The target is a bacterial thioesterase domain-containing protein: MNGRVAAPKSTRHLQELERILRGEAPPPPIAKLLGLLLTSVETGRVVVELDASARHANPMGTLHGGVICDLADLAMGASMATTLEDEESFTTLDLTTKFLKPIWNARLRATGRVVKRTRTLGLIECDVEDEKGSLVAKVFSSCMVLRGDEARGR

The starting design is an 87-residue helical minibinder: YDFDYNLDVLEQLINLLEDMLKDPDFNPEIAREYVKVIKANIEVLQRKFGEMTEAQKRAFRRIKAKGERVVKKGERLIVEAERRSGN

Predicted complex (target, then binder):
């Protein structure tokens, strides 16, 4: 089983994610605000964790679906980023979430995985699970790869 | 560099690994990634130790001590789990 994971390419995208993972660079502000933790980075697969507990949120009823979407979007976007060459960027075209159970207090793990990457498109899935491995949400996204002037500054 | 944030993140990572190891069916590949991430975060914070306040140094020593215990346990349990699945 070891050696089946592609060796990480030393791209600017992968390097920045690795610096975030080890606490050397700050995460995106939204991740810091919501308490989203990057816990694993590989080419095509990124894991983000969230402790959805009373310590992080006021008791407002169930955890809002928007927080779950933010968690999944970060994992999916980061997983897409790991497939980019230095000169490439991407933009999300869609994100479709199926919520499968309500959450009040749970540790959530979002596994973003690039299912298919073509020259111009990425198809990404994300499973959001609780600490027992039960599926809380299933998320799908497509992304467009940007090059040249459209990728500049991204 | 936000020391309080990164100390909190390190503590959260340690707690996540500790909780994962309580499940006898934990995924050893995932646990191994957590071990790597915890060690890397300790290393970065250790290099910056001299820049910490005294309160931050006390917190780091406490968190690091727990992290080292949880990592040592995790490394043992990971090896055992891999041997049990070993074909």
């Amino acid at each position: 089983m070891n050696g089946r994971v592609a060796a990480p390419k030393s791209t600017r995208h992968l390097q920045e994610l690795e610096r975030i993972l080890r606490g050397e660079a700050p995460p995106p502000p939204i991740a810091k605000l919501l308490g989203l933790l990057l816990t694993s980075v590989e080419t095509g697969r990124v894991v983000v964790e969230l402790d959805a507990s009373a310590r992080h949120a006021n008791p407002m009823g169930t955890l809002h679906g928007g927080v779950i979407c933010d968690l999944a979007d970060l994992a999916m976007g980061a997983s897409m980023a790991t497939t980019l060459e230095d000169e490439e960027s991407f933009t999300t075209l869609d994100l479709t979430t199926k919520f499968l159970k309500p959450i009040w207090n749970a540790r959530l793990r979002a596994t973003g995985r690039v299912v298919k990457r073509t020259r111009t498109l990425g198809l990404i899935e994300c499973d959001v699970e609780d600490e027992k491995g039960s599926l809380v949400a299933k998320v799908f996204s497509s992304c467009m790869v940007l090059r040249g002037d459209e990728a500049r500054g991204r | 560099y936000d020391f309080d944030y990164n100390l909190d993140v390190l503590e959260q990572l340690i707690n996540l690994l500790e909780d994962m190891l309580k499940d006898p069916d934990f995924n050893p590949e995932i646990a191994r990634e957590y071990v790597k991430v915890i060690k890397a975060n300790i290393e970065v914070l250790q290099r910056k130790f001299g820049e910490m306040t005294e309160a931050q140094k006390r917190a780091f020593r406490r968190i690091k001590a727990k992290g080292e215990r949880v990592v040592k346990k995790g490394e043992r349990l990971i090896v055992e789990a891999e041997r049990r699945s070993g074909n």

The site on the target spans helical residues I20, L21, R22 and K32, a strand surface bearing L37, T39, S40, E49, D51, R107 and R109, and loop residues G23, E24, P27 and E131. All structures here are computed, so every effect on binding is a prediction rather than a measurement. Each trial makes substitutions in the best binder so far, called the template.

## Trial 1: N6D

Owing to N6D, the predicted complex weakens greatly. Binder N6, in helix 1, only grazes target G23, yet the variant has no reliable docked position. So marginal a contact does not explain the loss. The template stays.

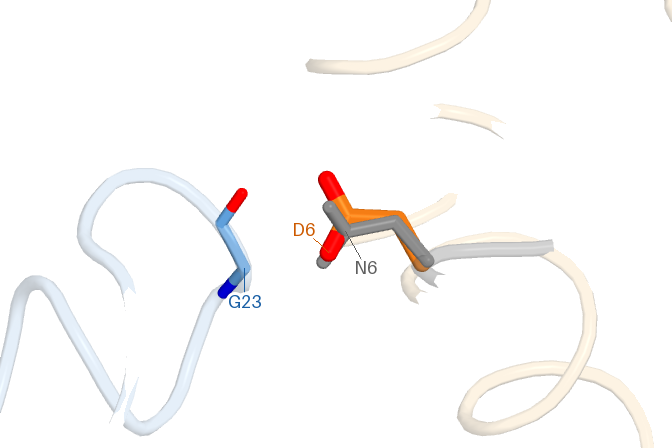
N6D near target G23, overlaid on the template's pose, with the old side chain gray, the new one orange and target residues blue. Throughout, dashed lines are the polar contacts of just the one model drawn; some don't hold up in repeat predictions, and the text doesn't count them.

## Trial 2: Y1Q

After Y1Q, the binder shows a large loss in predicted affinity. Its N-terminal tyrosine hydrogen-bonds to the backbone of target G23, whereas the variant cannot be placed with confidence. Glutamine can also form hydrogen bonds, so tyrosine's reach or ring may matter. Y1 is retained.

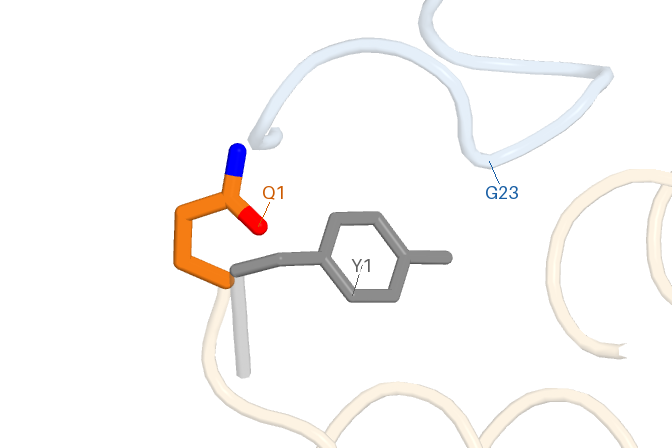
Y1Q beside target G23.

## Trial 3: V9E, Y34K, A40F, N41E

The variant with V9E, Y34K, A40F and N41E is predicted to bind far less tightly than the template and is discarded. Originally, binder V9 rests on target L37, Y34 hydrogen-bonds to target E49, and A40 and N41 lie against target R22. N41 also hydrogen-bonds to the target backbone at L21 and G23. No dependable complex remains. Putting a charge against leucine is plausibly costly, but no substitution is isolated.

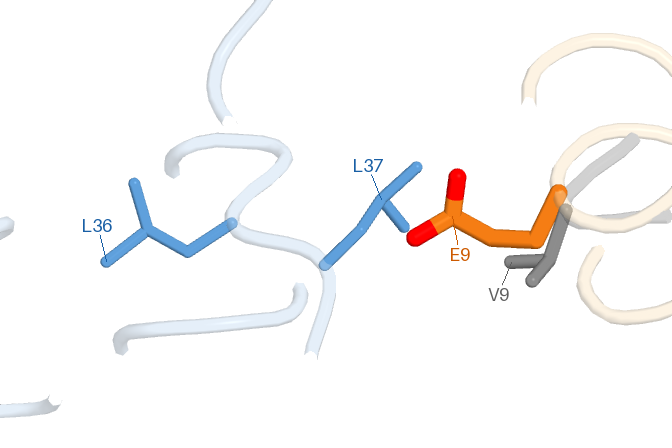
V9E overlaid on the template's pose, with target L36 and L37.

## Trial 4: I30Q

The binder is changed by I30Q, and predicted binding improves. In helix 2, isoleucine scarcely reaches target R109, while glutamine packs against it. A longer, polar side chain probably suits this charged patch better than a branched hydrocarbon. Q30 enters the template.

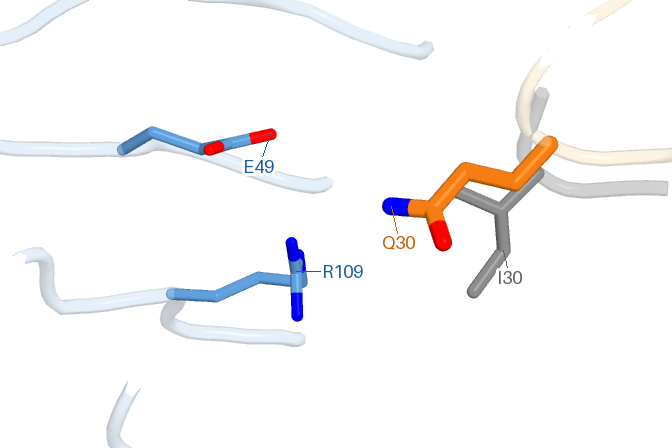
I30Q with target E49 and R109.

## Trial 5: N15D, Q30I

For modeled binding, N15D with Q30I is harmful. Binder position 15, previously without a lasting contact, gains a backbone hydrogen bond to target R107, and binder Q12 settles against target L37. However, the restored isoleucine gives up the packing on target R109. Given trial 4, this reversal is the likely cause, and the template is unchanged.

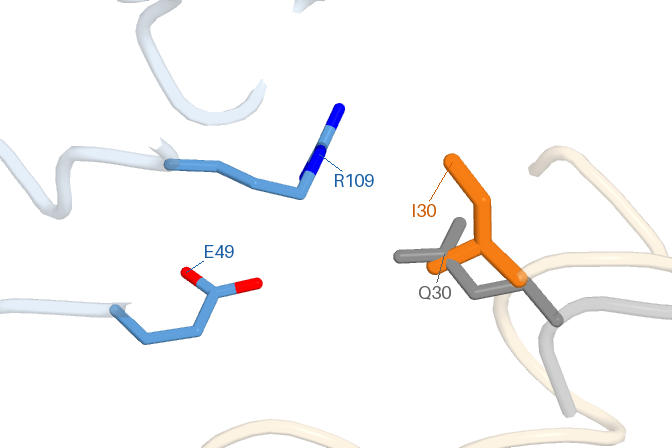
Q30I with target E49 and R109.

## Trial 6: Y5K, L13A, L16H, D19S

Owing to Y5K, L13A, L16H and D19S, the computed complex weakens sharply. In the template, these helix 1 positions all meet the target: Y5 covers P27 and K32, L13 touches L37, L16 lies on E49 and R107, and D19 forms a salt bridge with R107. The variant finds no convincing binding position, perhaps because so much nonpolar surface is removed at once. It is set aside.

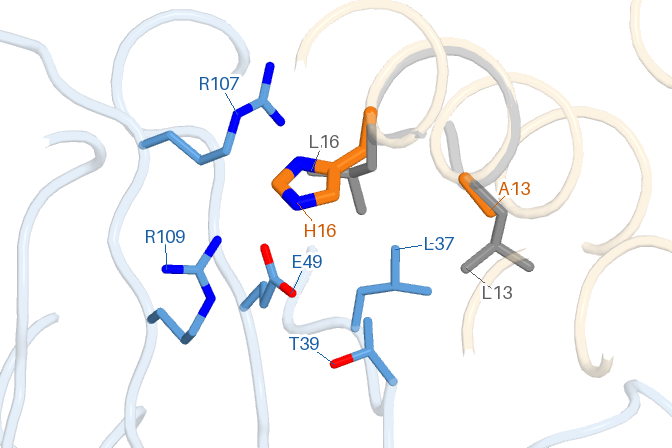
L16H and L13A overlaid on the template's pose, with target L37, T39, E49, R107 and R109.

## Trial 7: N41W

After N41W, predicted affinity falls far below the template's. Binder N41 hydrogen-bonds to the backbone of target L21 and packs against R22, but with tryptophan the docking becomes uncertain. A broad, rigid ring probably cannot fit against the end of this target helix while preserving the bond. N41 stays.

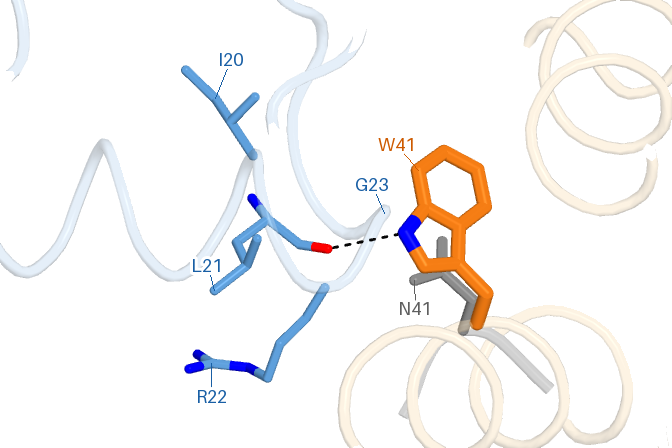
N41W with target I20, L21, R22 and G23.

## Trial 8: E33Q

The E33Q variant is expected to bind more tightly than the template. In helix 2, glutamate makes only glancing contact with target S40, whereas glutamine packs against it. The two are nearly the same size, which suggests that a neutral amide is easier to tuck in here than a carboxylate. Q33 is carried forward.

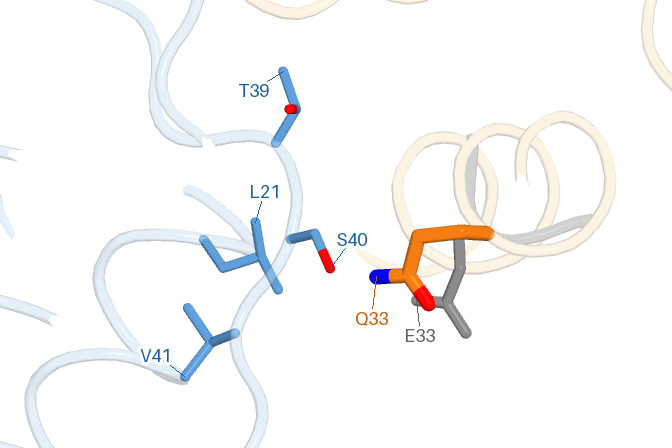
E33Q with target L21, T39, S40 and V41.

## Trial 9: D2I, Q12Y, L13M, N41F

The binder is changed by D2I, Q12Y, L13M and N41F, and predicted binding is severely impaired. In the template, D2 pairs with target K32, Q12 brushes target L37, L13 packs on that same leucine, and N41 bonds to the target backbone. The variant has no credible docked arrangement and is dropped. Phenylalanine at 41 recalls the tryptophan of trial 7, though the other substitutions may contribute.

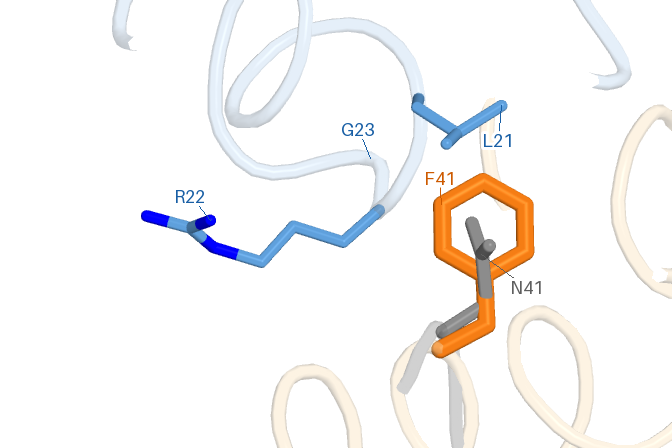
N41F overlaid on the template's pose, with target L21, R22 and G23.

## Trial 10: L16R, D19E

For predicted binding, L16R with D19E is beneficial. Arginine keeps leucine's packing on target R107 and adds salt bridges to target E49 and D51, which apparently outweigh the nearby positive charge of R107. Binder position 19 has no persistent contact in either this template or the variant, so R16 is the likelier contributor, although it is not tested alone. Elsewhere, binder Y1 gains packing on target G23 and E24, while Y34 loses it on target T39. Both substitutions are kept.

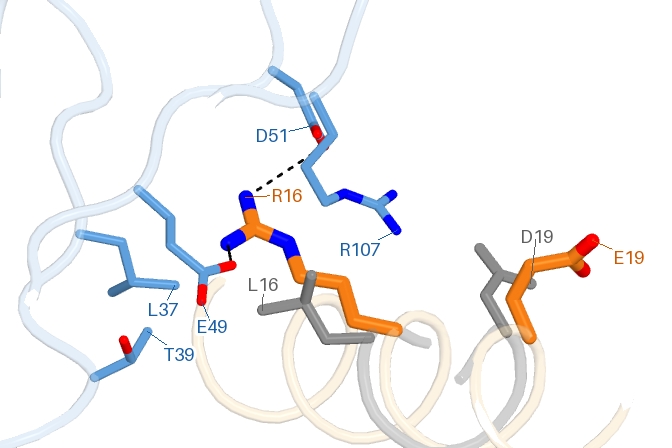
L16R and D19E with target L37, T39, E49, D51 and R107.

## Trial 11: F26R, N41R, F49L, I78L

Owing to F26R, N41R, F49L and I78L, the modeled complex strengthens. Binder R41 still packs on target R22, but its backbone hydrogen bonds go to I20 and L21 instead of L21 and G23. Arginine's flexible chain and hydrogen-bond donors should suit the exposed carbonyls at a helix end. The binder's new R26 only skims target E131, and its positions 49 and 78 make no regular contact before or after.

Binder Q30 also gains a hydrogen bond to target E49, and Y34 returns to target T39, while Y1 and A40 lose packing. Credit cannot be divided among the substitutions, and all four join the template.

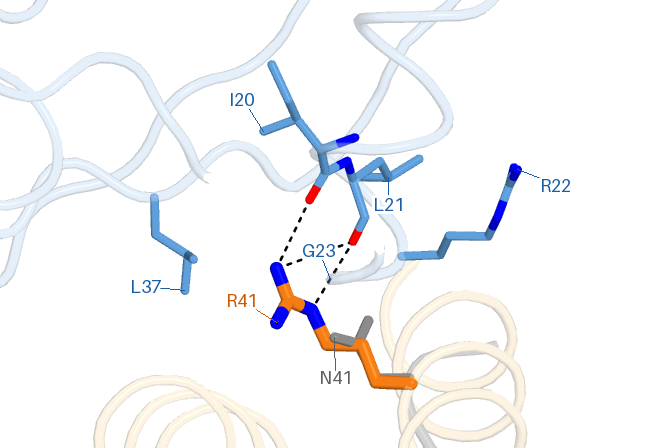
N41R with target I20, L21, R22, G23 and L37.

## Trial 12: Q12R, R16D, R26K, R41E

After Q12R, R16D, R26K and R41E, the binder suffers a steep loss in computed affinity, with no trustworthy docking. Binder Q12 and R26 have only faint contacts to lose, with target D51 and E131 respectively. The charge reversals look more serious: D16 would face the acidic target pair E49 and D51, and E41 would remove the donors that bond to the target backbone. The template stands.

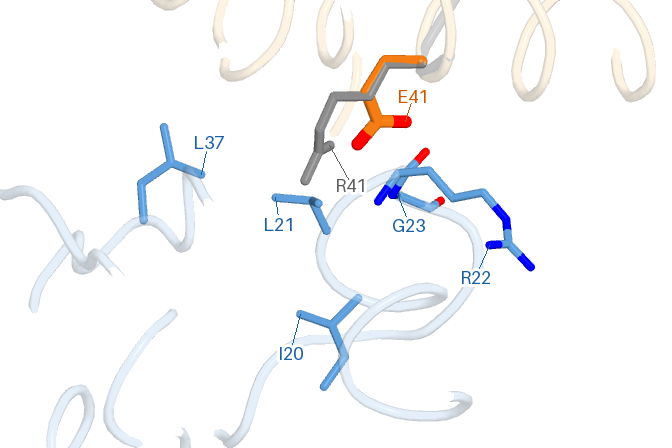
R41E overlaid on the template's pose, with target I20, L21, R22, G23 and L37.

## Trial 13: R41E

The variant with R41E alone is predicted to bind far less tightly than the template, and it too lacks a well-defined complex. This substitution is therefore sufficient for a loss like that in trial 12. Although target R22 is positive, the backbone at I20 and L21 seems to matter more, and a carboxylate cannot donate hydrogen bonds to it. R41 stays.

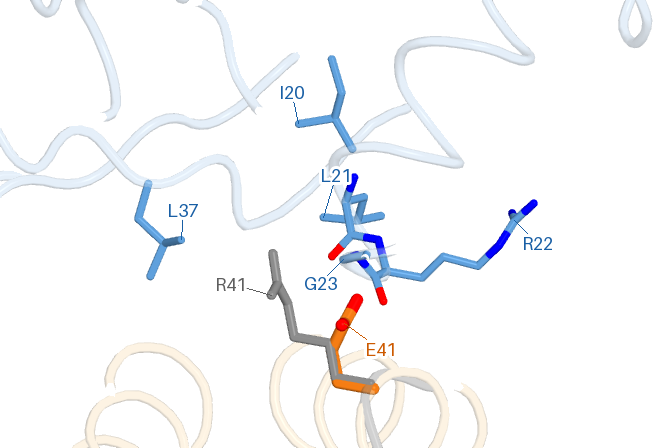
R41E alone, overlaid on the template's pose, with target I20, L21, R22, G23 and L37.

## Trial 14: R47K

The binder is changed by R47K, with essentially no net effect on predicted binding. Arginine in helix 2 forms a salt bridge with target E24, whereas lysine holds no stable contact. The bridge thus appears to contribute little, as is common for ion pairs exposed to water. The template keeps R47.

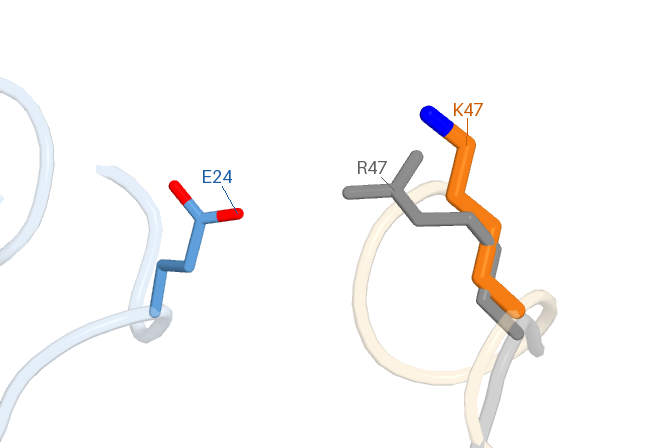
R47K beside target E24.

## Trial 15: D2N, R16T, R26Q, Q30E

For expected binding, the combination of D2N, R16T, R26Q and Q30E is harmful. Binder N2 loses the salt bridge to target K32. T16 still packs on target R107 but forfeits the bridges to E49 and D51. Q26, like the arginine it replaces, hardly meets the target. Binder E30 exchanges hydrogen bonds to target E49 and R109 for salt bridges with R107 and R109, but brings negative charge close to E49. These new bridges and added packing of binder Y1 on target E24 apparently cannot offset the losses, and the variant is not adopted.

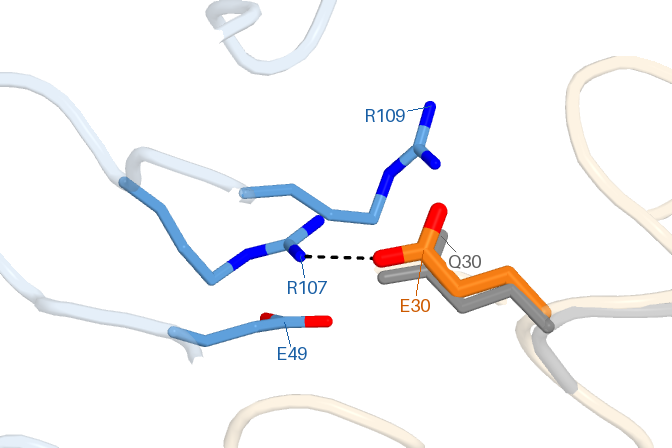
Q30E with target E49, R107 and R109.

## What the target favors

The best design is the template from trial 11, predicted to bind far better than the start through a confidently modeled interface. It carries L16R, D19E, F26R, I30Q, E33Q, N41R, F49L and I78L.

Its sequence is: YDFDYNLDVLEQLINRLEEMLKDPDRNPEQARQYVKVIKARIEVLQRKLGEMTEAQKRAFRRIKAKGERVVKKGERLLVEAERRSGN

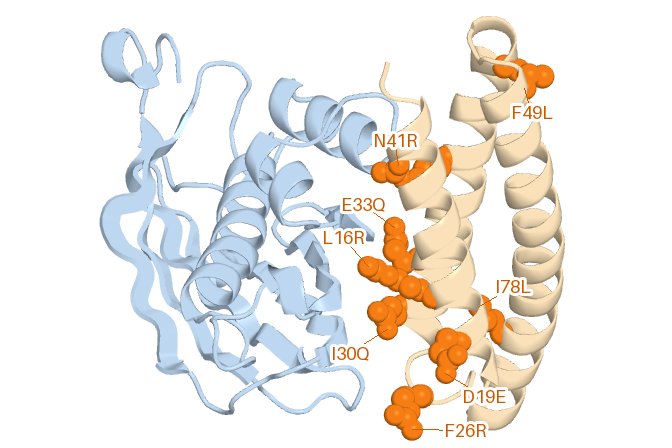
The final complex, with the target pale blue, the binder pale orange and side chains that differ from the start as orange spheres.

On the target's strands, the predictions favor arginine at binder position 16 to pair with E49 and D51, and neutral glutamines at 30 and 33 to meet E49, R109 and S40. Against the target backbone at I20 and L21, they favor a slender hydrogen-bond donor at binder position 41, such as arginine or the original asparagine. They also favor keeping binder Y1 beside target G23 and, for reasons the contacts leave unclear, N6.

Other supporting contacts are not tested singly. Binder V9 and L13 cover target L37, V37 covers L21, V44 lies on R22 and E24, Y5 rests on P27 and K32, Y34 meets T39 and E49, and D2 pairs with K32. Binder position 47 accepts arginine or lysine.

The predictions disfavor acidic or bulky aromatic side chains at binder position 41, isoleucine at 30, and combinations that strip nonpolar contacts from helix 1 or remove the positive charge at 16.